Student: The target is the SH2 domain of mouse SH3 domain-binding protein 2: VFVNTTESCEVERLFKATDPRGEPQDGLYCIRNSSTKSGKVLVVWDESSNKVRNYRIFEKDSKFYLEGEVLFASVGSMVEHYHTHVLPSHQSLLLRHPY

The starting antibody Fv, numbered sequentially along each chain, is: VH: QITLKESGPTLVKPTQTLTLTCTFSGFSIAHNPVDVSWIRQPPGKALEWLASILWDDTKRNNPSLKSRLTVTKDTSKNQVVLTMTNMDPVDTATYYCARELYQFEKNNAFAVWGQGTLVTVSS VL: DIQMTQSPSSLSTSVGDRVTITCRASQGIDHALAWYQQKPGKAPKLLIYAASILHSGVASRFSGSGSGTDFTFTISSLQPEDVATYFCQQGSSYPLTFGQGTKLEIK

Here is the predicted structure of the unmutated complex.
């Protein structure tokens, strides 16, 4: 789900607002435009570090990816893949809940 | 093994334009996501970020030097080029190119550096 | 612009001692903080990114902590090869900025 803000702190506020105690579900995620880099960012709540993670979404030659070895024909298929496969540079974080 | 190497003149006169080239080896900048930055260090002083060119050719320049800097990418030569106009003795520094860790929007850190090239600006 | 204030500016201590260097950002940068080692005549070498994550191939005696504006870099037991200048760098927003450095020497 796309969120119309470029600010990581605003998405973190939005995620925390999903829970009365400010404790979002692990793997709650959205997509936003980047504030400091070009392109879009996959934002995911990492409960183990109690913060959002901001993965860059690369697009080249009509393919989408977070890391160059795993390419997808669409953002949708990329998101589906990471529901069952751990995100790059993490031990256990999955996409679980769209915002 | 990814390496970066800066090349260009080591001595320039005031007002001249400096052109430095960063050449990648062991990594194709045409086929892989890469954000490349130019960073300088005056003798005995702190590092100063100059400019970046992102994987999609988006450019970022240090505002204090904005009009003086041009960064371009030549993927056919596996190179990134910095041009800096109107050089002055205060621009004497070692110039580095560096590659960022690429996966995250934040936490920009420079994982691979060139060896650096000292550029002296004097009349 | 986010200014990075590093302390101390220099430090002289003994092999085996614990070394602590601090870095303060003028604005909150969350965990977007890197630490570098630079030896004379050499390029900086990345040690730690994201405030606390050890870069690949870096010795476990190096560590980092902190978030927001206050960050700490530690060498748990100083070795002779650790004589260098150490820099912090914020990666939160452009322009990217560096601390002035801490020169570490052995007594």
């Amino acid at each position: 789900v796309f969120v119309n803000t470029t600010e990581s702190c605003e998405v973190e506020r939005l995620f925390k607002a999903t829970d009365p105690r400010g404790e979002p579900q692990d793997g709650l995620y959205c997509i936003r435009n980047s504030s400091t880099k070009s392109g879009k960012v996959l934002v995911v709540w990492d409960e183990s570090s109690n913060k959002v993670r901001n993965y860059r979404i690369f697009e080249k030659d009509s393919k989408f990816y977070l890391e160059g070895e795993v390419l997808f024909a669409s953002v949708g298929s990329m998101v589906e893949h990471y529901h069952t496969h751990v995100l790059p540079s993490h031990q256990s974080l999955l996409l679980r809940h769209p915002y | 093994q990814i390496t970066l190497k800066e090349s260009g003149p080591t001595l320039v006169k005031p007002t001249q334009t400096l052109t430095l080239t960063c050449t990648f080896s062991g990594f194709s900048i045409a086929h892989n996501p890469v954000d490349v930055s130019w960073i300088r260090q005056p003798p005995g002083k702190a590092l100063e970020w100059l400019a970046s060119i992102l994987w999609d050719d988006t450019k970022r320049n240090n505002p204090s030097l904005k009009s003086r800097l041009t960064v371009t990418k030549d993927t056919s030569k596996n190179q990134v080029v910095l041009t800096m106009t109107n050089m002055d003795p205060v621009d004497t520094a070692t110039y580095y190119c560096a590659r960022e860790l690429y996966q995250f929007e934040k936490n920009n850190a420079f994982a691979v550096w060139g060896q650096g090239t000292l550029v002296t600006v004097s009349s | 612009d986010i200014q990075m204030t590093q302390s101390p500016s220099s430090l002289s201590t003994s092999v085996g001692d614990r070394v602590t260097i601090t870095c303060r950002a003028s604005q909150g940068i969350d965990h977007a903080l890197a630490w570098y080692q630079q030896k004379p005549g050499k390029a900086p070498k990345l040690l730690i990114y994201a405030a606390s994550i050890l870069h690949s191939g870096v010795a476990s005696r190096f560590s980092g902590s902190g978030s927001g504006t206050d960050f700490t870099f530690t060498i748990s037991s100083l070795q002779p090869e650790d004589v260098a200048t150490y820099f912090c760098q914020q990666g939160s927003s452009y322009p990217l900025t560096f601390g002035q450095g801490t020169k570490l020497e052995i007594k």

Tutor: All structures and binding changes here are computed predictions, not laboratory measurements.

Student: Is binding preserved with H:W55N, in the antibody's heavy chain?

Tutor: Yes, it is predicted to be essentially preserved. In CDR-H2, tryptophan rests against the target's F58 and E59, while asparagine reaches only F58. The large ring seems dispensable here, but with no gain, the start remains the working design.

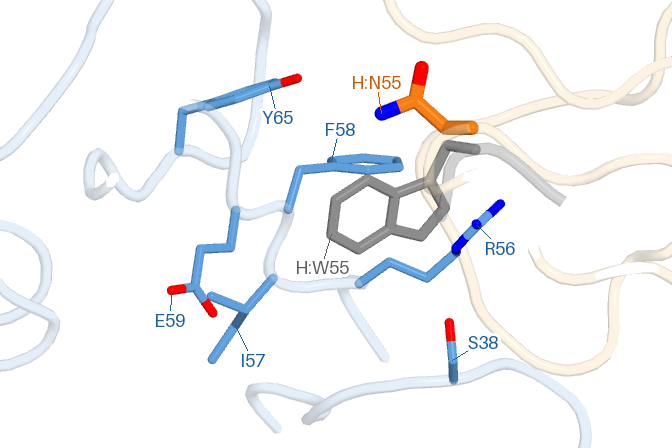
H:W55N near target F58 and E59, with the old side chain gray, the new one orange and target residues blue. In every panel, a dashed line is a polar contact in that particular model; a bond that most other predictions lack is treated as absent in the text.

Student: Is H:D35N favourable or unfavourable?

Tutor: Strongly unfavourable in the prediction. This CDR-H1 aspartate forms salt bridges with target K37 and R56, and with asparagine no reliable pose emerges. The two side chains are similar in size, so the lost charge is the likely cause.

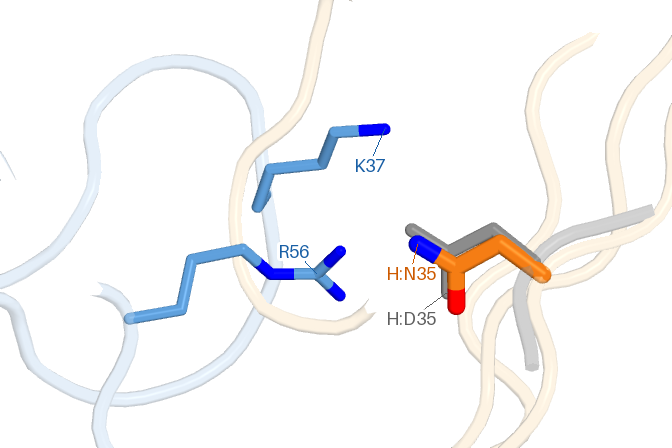
H:D35N laid onto the earlier design's pose, beside target K37 and R56.

Student: Would H:E105D/L:S93D, which also alters the light chain, compromise the hold?

Tutor: Yes, a weaker hold is expected. H:E105 in CDR-H3 pairs with target R32 and hydrogen-bonds to the S34–T36 loop, whereas L:S93 in CDR-L3 only grazes T36. The variant cannot be placed confidently. Aspartate's shorter reach may matter, but the substitutions are not separated.

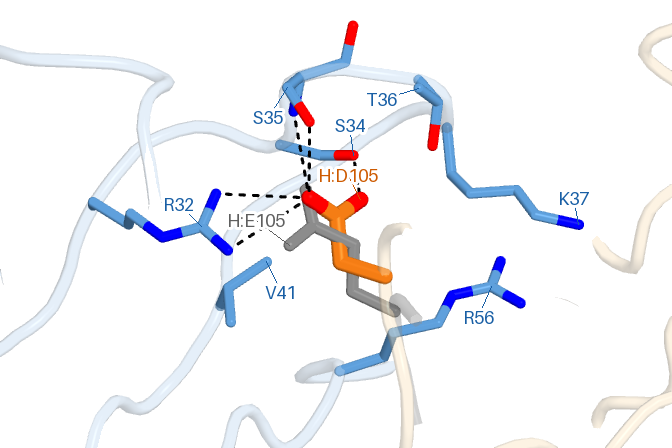
H:E105D among target R32, S34, S35 and T36.

Student: Does H:Y102F preserve binding?

Tutor: No, predicted binding is reduced. The CDR-H3 tyrosine lies against target F58 and hydrogen-bonds to R56 through its backbone. Phenylalanine removes only the hydroxyl, yet the pose becomes uncertain, which those contacts do not explain.

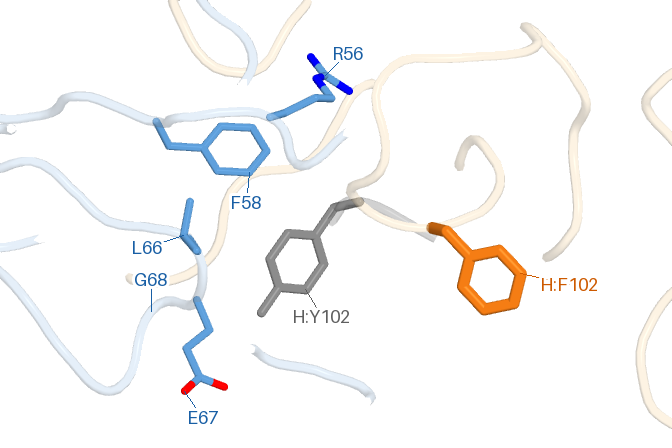
H:Y102F near target R56, F58 and E67.

Student: Is H:E105L favourable for binding, or not?

Tutor: It is computed to be very unfavourable. Leucine can supply neither the salt bridge to target R32 nor the side-chain hydrogen bonds to S34 and S35, and no dependable pose remains. This polar pocket appears ill suited to a hydrocarbon.

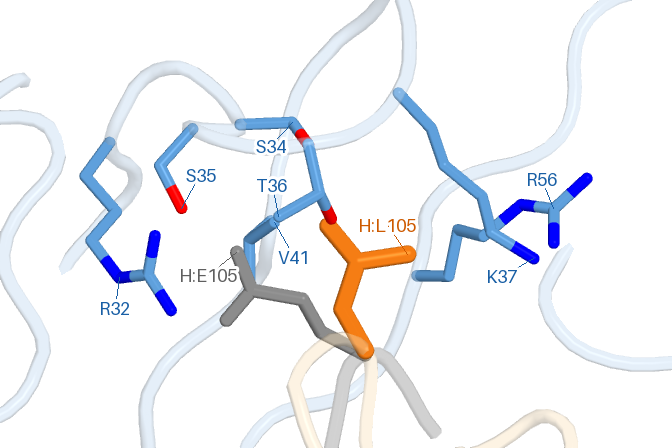
H:E105L among target R32, S34, S35 and V41.

Student: Would H:Y102M/H:K106D loosen the hold?

Tutor: Unlikely; the modelled hold tightens greatly, and this becomes the working design. Methionine keeps the contact with target F58 but drops the backbone bond to R56. Position H:106, also in CDR-H3, goes from brushing S35 and T36 to brushing N54, and H:Q103 gains contact with Y55. A flexible methionine may let the loop settle, and replacing lysine with aspartate may suit this basic surface, but neither can be credited alone.

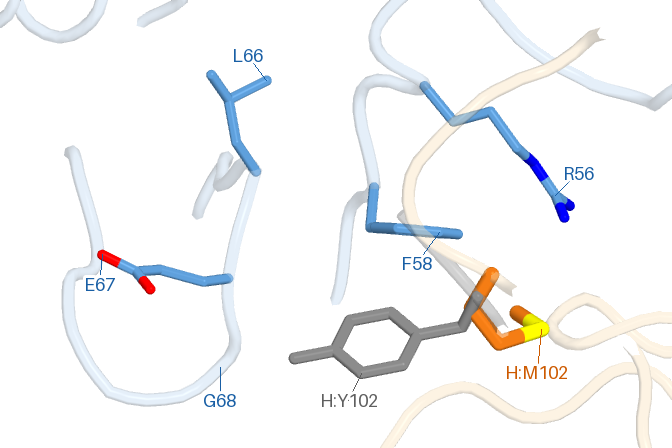
H:Y102M beside target R56, F58 and E67.

Student: Is binding preserved in the L:H31D variant?

Tutor: Preserved and improved, by prediction. The CDR-L1 histidine has no stable target contact, whereas aspartate forms salt bridges with K51 and R53. These apparently outweigh losses elsewhere, including the L:Y94 contact with T36. The substitution joins the working design.

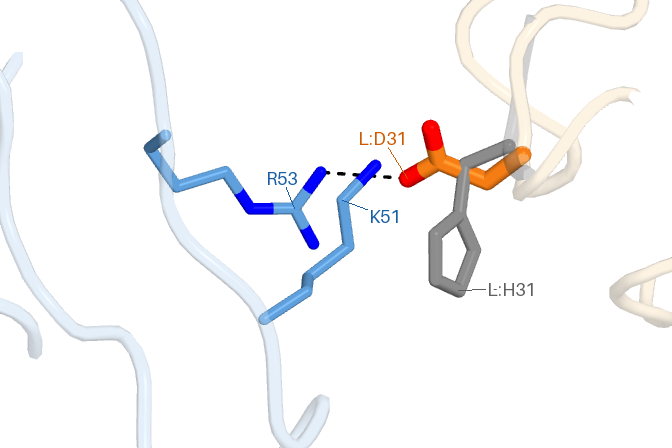
L:H31D beside target K51 and R53, with the old binder laid onto the new pose.

Student: Is H:D35Y/H:E105Q favourable or unfavourable?

Tutor: Markedly unfavourable, as modelled. Tyrosine touches target F58 instead of bridging K37 and R56. Glutamine keeps the backbone bond to N54 and bonds to R56, but loses the R32 salt bridge. The H:E100 bridge to K37 also goes. Removing two negative charges probably explains the drop, though each one's share is unclear.

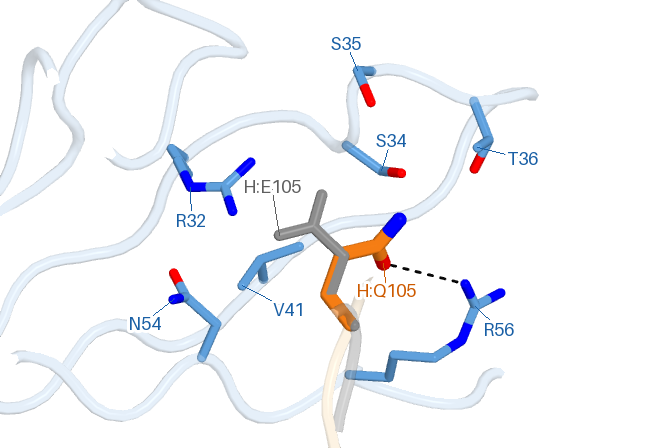
H:E105Q among target R32, V41, N54 and R56.

Student: Would H:M102E/H:E105D compromise the hold?

Tutor: Yes, the predicted hold is much weaker. Glutamate at H:102 trades the packing against target F58 for a backbone bond to R56. Aspartate at H:105 still reaches R32 and S34, but no longer T36 or K37, and L:D31 loses its bridge to R53. Either substitution could be responsible; extra negative charge evidently does not help everywhere.

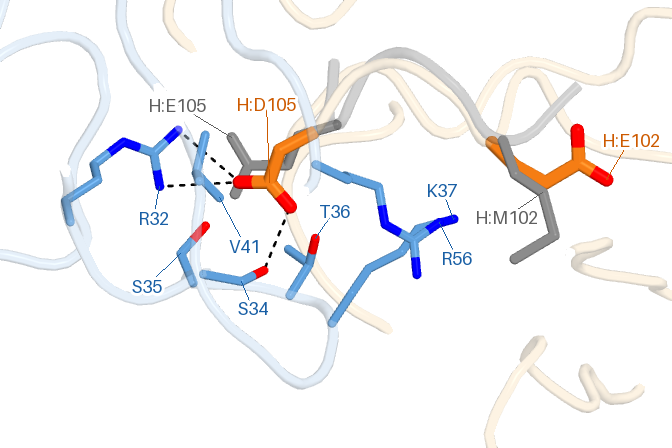
H:M102E/H:E105D with target R32, S34, K37 and R56.

Student: Does binding survive H:Q103L?

Tutor: Yes, and it is predicted to improve. This CDR-H3 glutamine lies against target Y55 and P88 and hydrogen-bonds to S89. Leucine gives up that bond, keeps the packing and the backbone pairing with R56, and adds packing and a backbone bond to E67. A nonpolar side chain plausibly suits the tyrosine and proline rings. The working design takes it on.

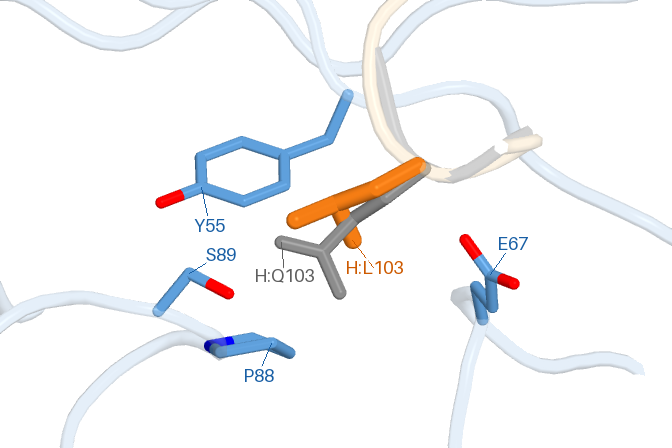
H:Q103L among target Y55, E67, P88 and S89.

Student: Is H:D56E favourable or unfavourable?

Tutor: Neither; it looks neutral in the prediction. The CDR-H2 aspartate hydrogen-bonds to target S38, while glutamate leans on that serine and bonds to its backbone. Either length seems to fit, and the working design keeps aspartate.

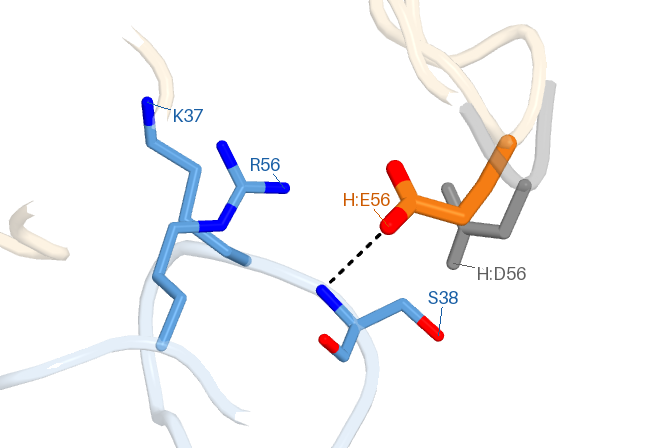
H:D56E near target K37, S38 and R56.

Student: Would H:F104L/H:D106N weaken the hold?

Tutor: Yes, a large loss is expected. In CDR-H3, phenylalanine covers target R53 and Y55, while leucine reaches only Y55. H:D106 hydrogen-bonds to N54 in the working design, whereas asparagine merely skims S35. Both the lost ring and the lost charge may contribute.

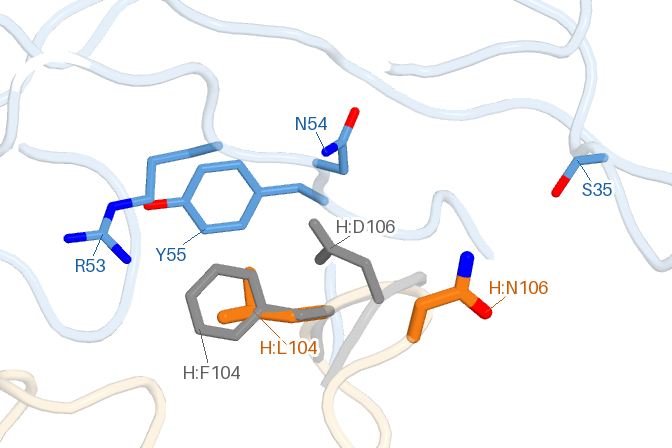
H:F104L/H:D106N with target S35, R53, N54 and Y55.

Student: Is binding preserved with H:L103F?

Tutor: No, computed binding is reduced. Phenylalanine retains target Y55, P88 and the R56 backbone pairing and reaches S89, but loses both E67 contacts. Farther off, H:D35 loses its bridge to K37. The bulkier ring may alter how the loops sit.

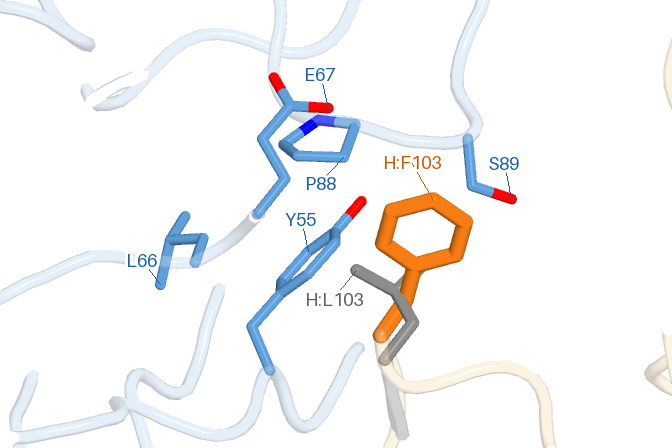
H:L103F among target Y55, E67, P88 and S89.

Student: Is H:D35Y on its own favourable or unfavourable?

Tutor: Unfavourable, the prediction says. The salt bridges to target K37 and R56 disappear, tyrosine finds no lasting contact, and the pose shifts. As with asparagine, this suggests that the position needs its negative charge.

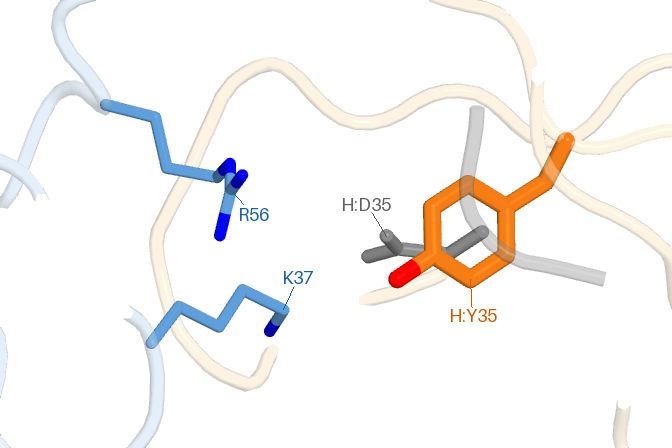
H:D35Y beside target K37 and R56.

Student: Would H:H31D compromise the hold?

Tutor: Unlikely; the modelled hold stays about the same. This CDR-H1 histidine scarcely reaches target K60. Aspartate bonds to that lysine through its backbone without forming a salt bridge, which may be why the charge adds little. The working design is unchanged.

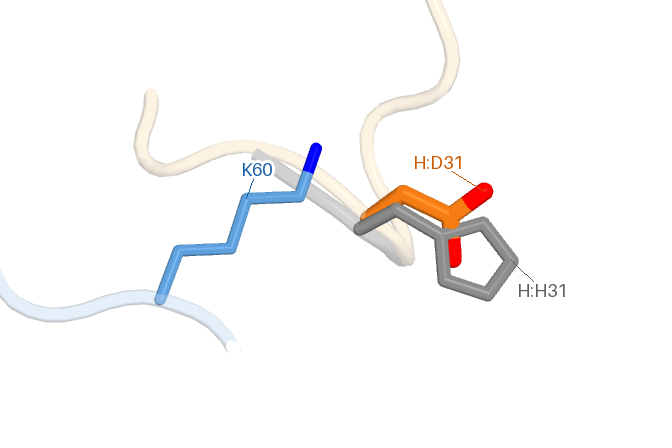
H:H31D beside target K60.

Student: Which design is best overall?

Tutor: The one carrying H:Y102M/H:Q103L/H:K106D/L:H31D, with a confident modelled interface and far better predicted binding than the start: VH: QITLKESGPTLVKPTQTLTLTCTFSGFSIAHNPVDVSWIRQPPGKALEWLASILWDDTKRNNPSLKSRLTVTKDTSKNQVVLTMTNMDPVDTATYYCARELMLFEDNNAFAVWGQGTLVTVSS VL: DIQMTQSPSSLSTSVGDRVTITCRASQGIDDALAWYQQKPGKAPKLLIYAASILHSGVASRFSGSGSGTDFTFTISSLQPEDVATYFCQQGSSYPLTFGQGTKLEIK

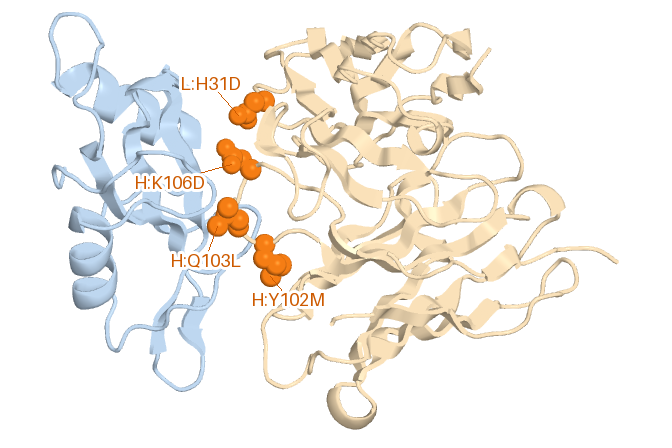
The final complex, with the target pale blue, the binder pale orange and side chains that differ from the start as orange spheres.

Student: What does this target want from a binder?

Tutor: The predictions favour acidic side chains placed against its basic ones: H:E105 at R32, H:D35 at K37 and R56, and L:D31 at K51 and R53. Alongside these they favour nonpolar packing, with leucine at H:103 against Y55 and P88. H:M102 on F58, H:F104 on R53 and Y55, and H:D106 at N54 also belong to the preferred arrangement, though their support comes from paired substitutions.

Positions H:31, H:55 and H:56 tolerate the alternatives tried. The predictions argue against removing the charge at H:35 or H:105 and against phenylalanine at H:102 or H:103. Less certainly, they also disfavour shortening H:E105 or putting an acid at H:102.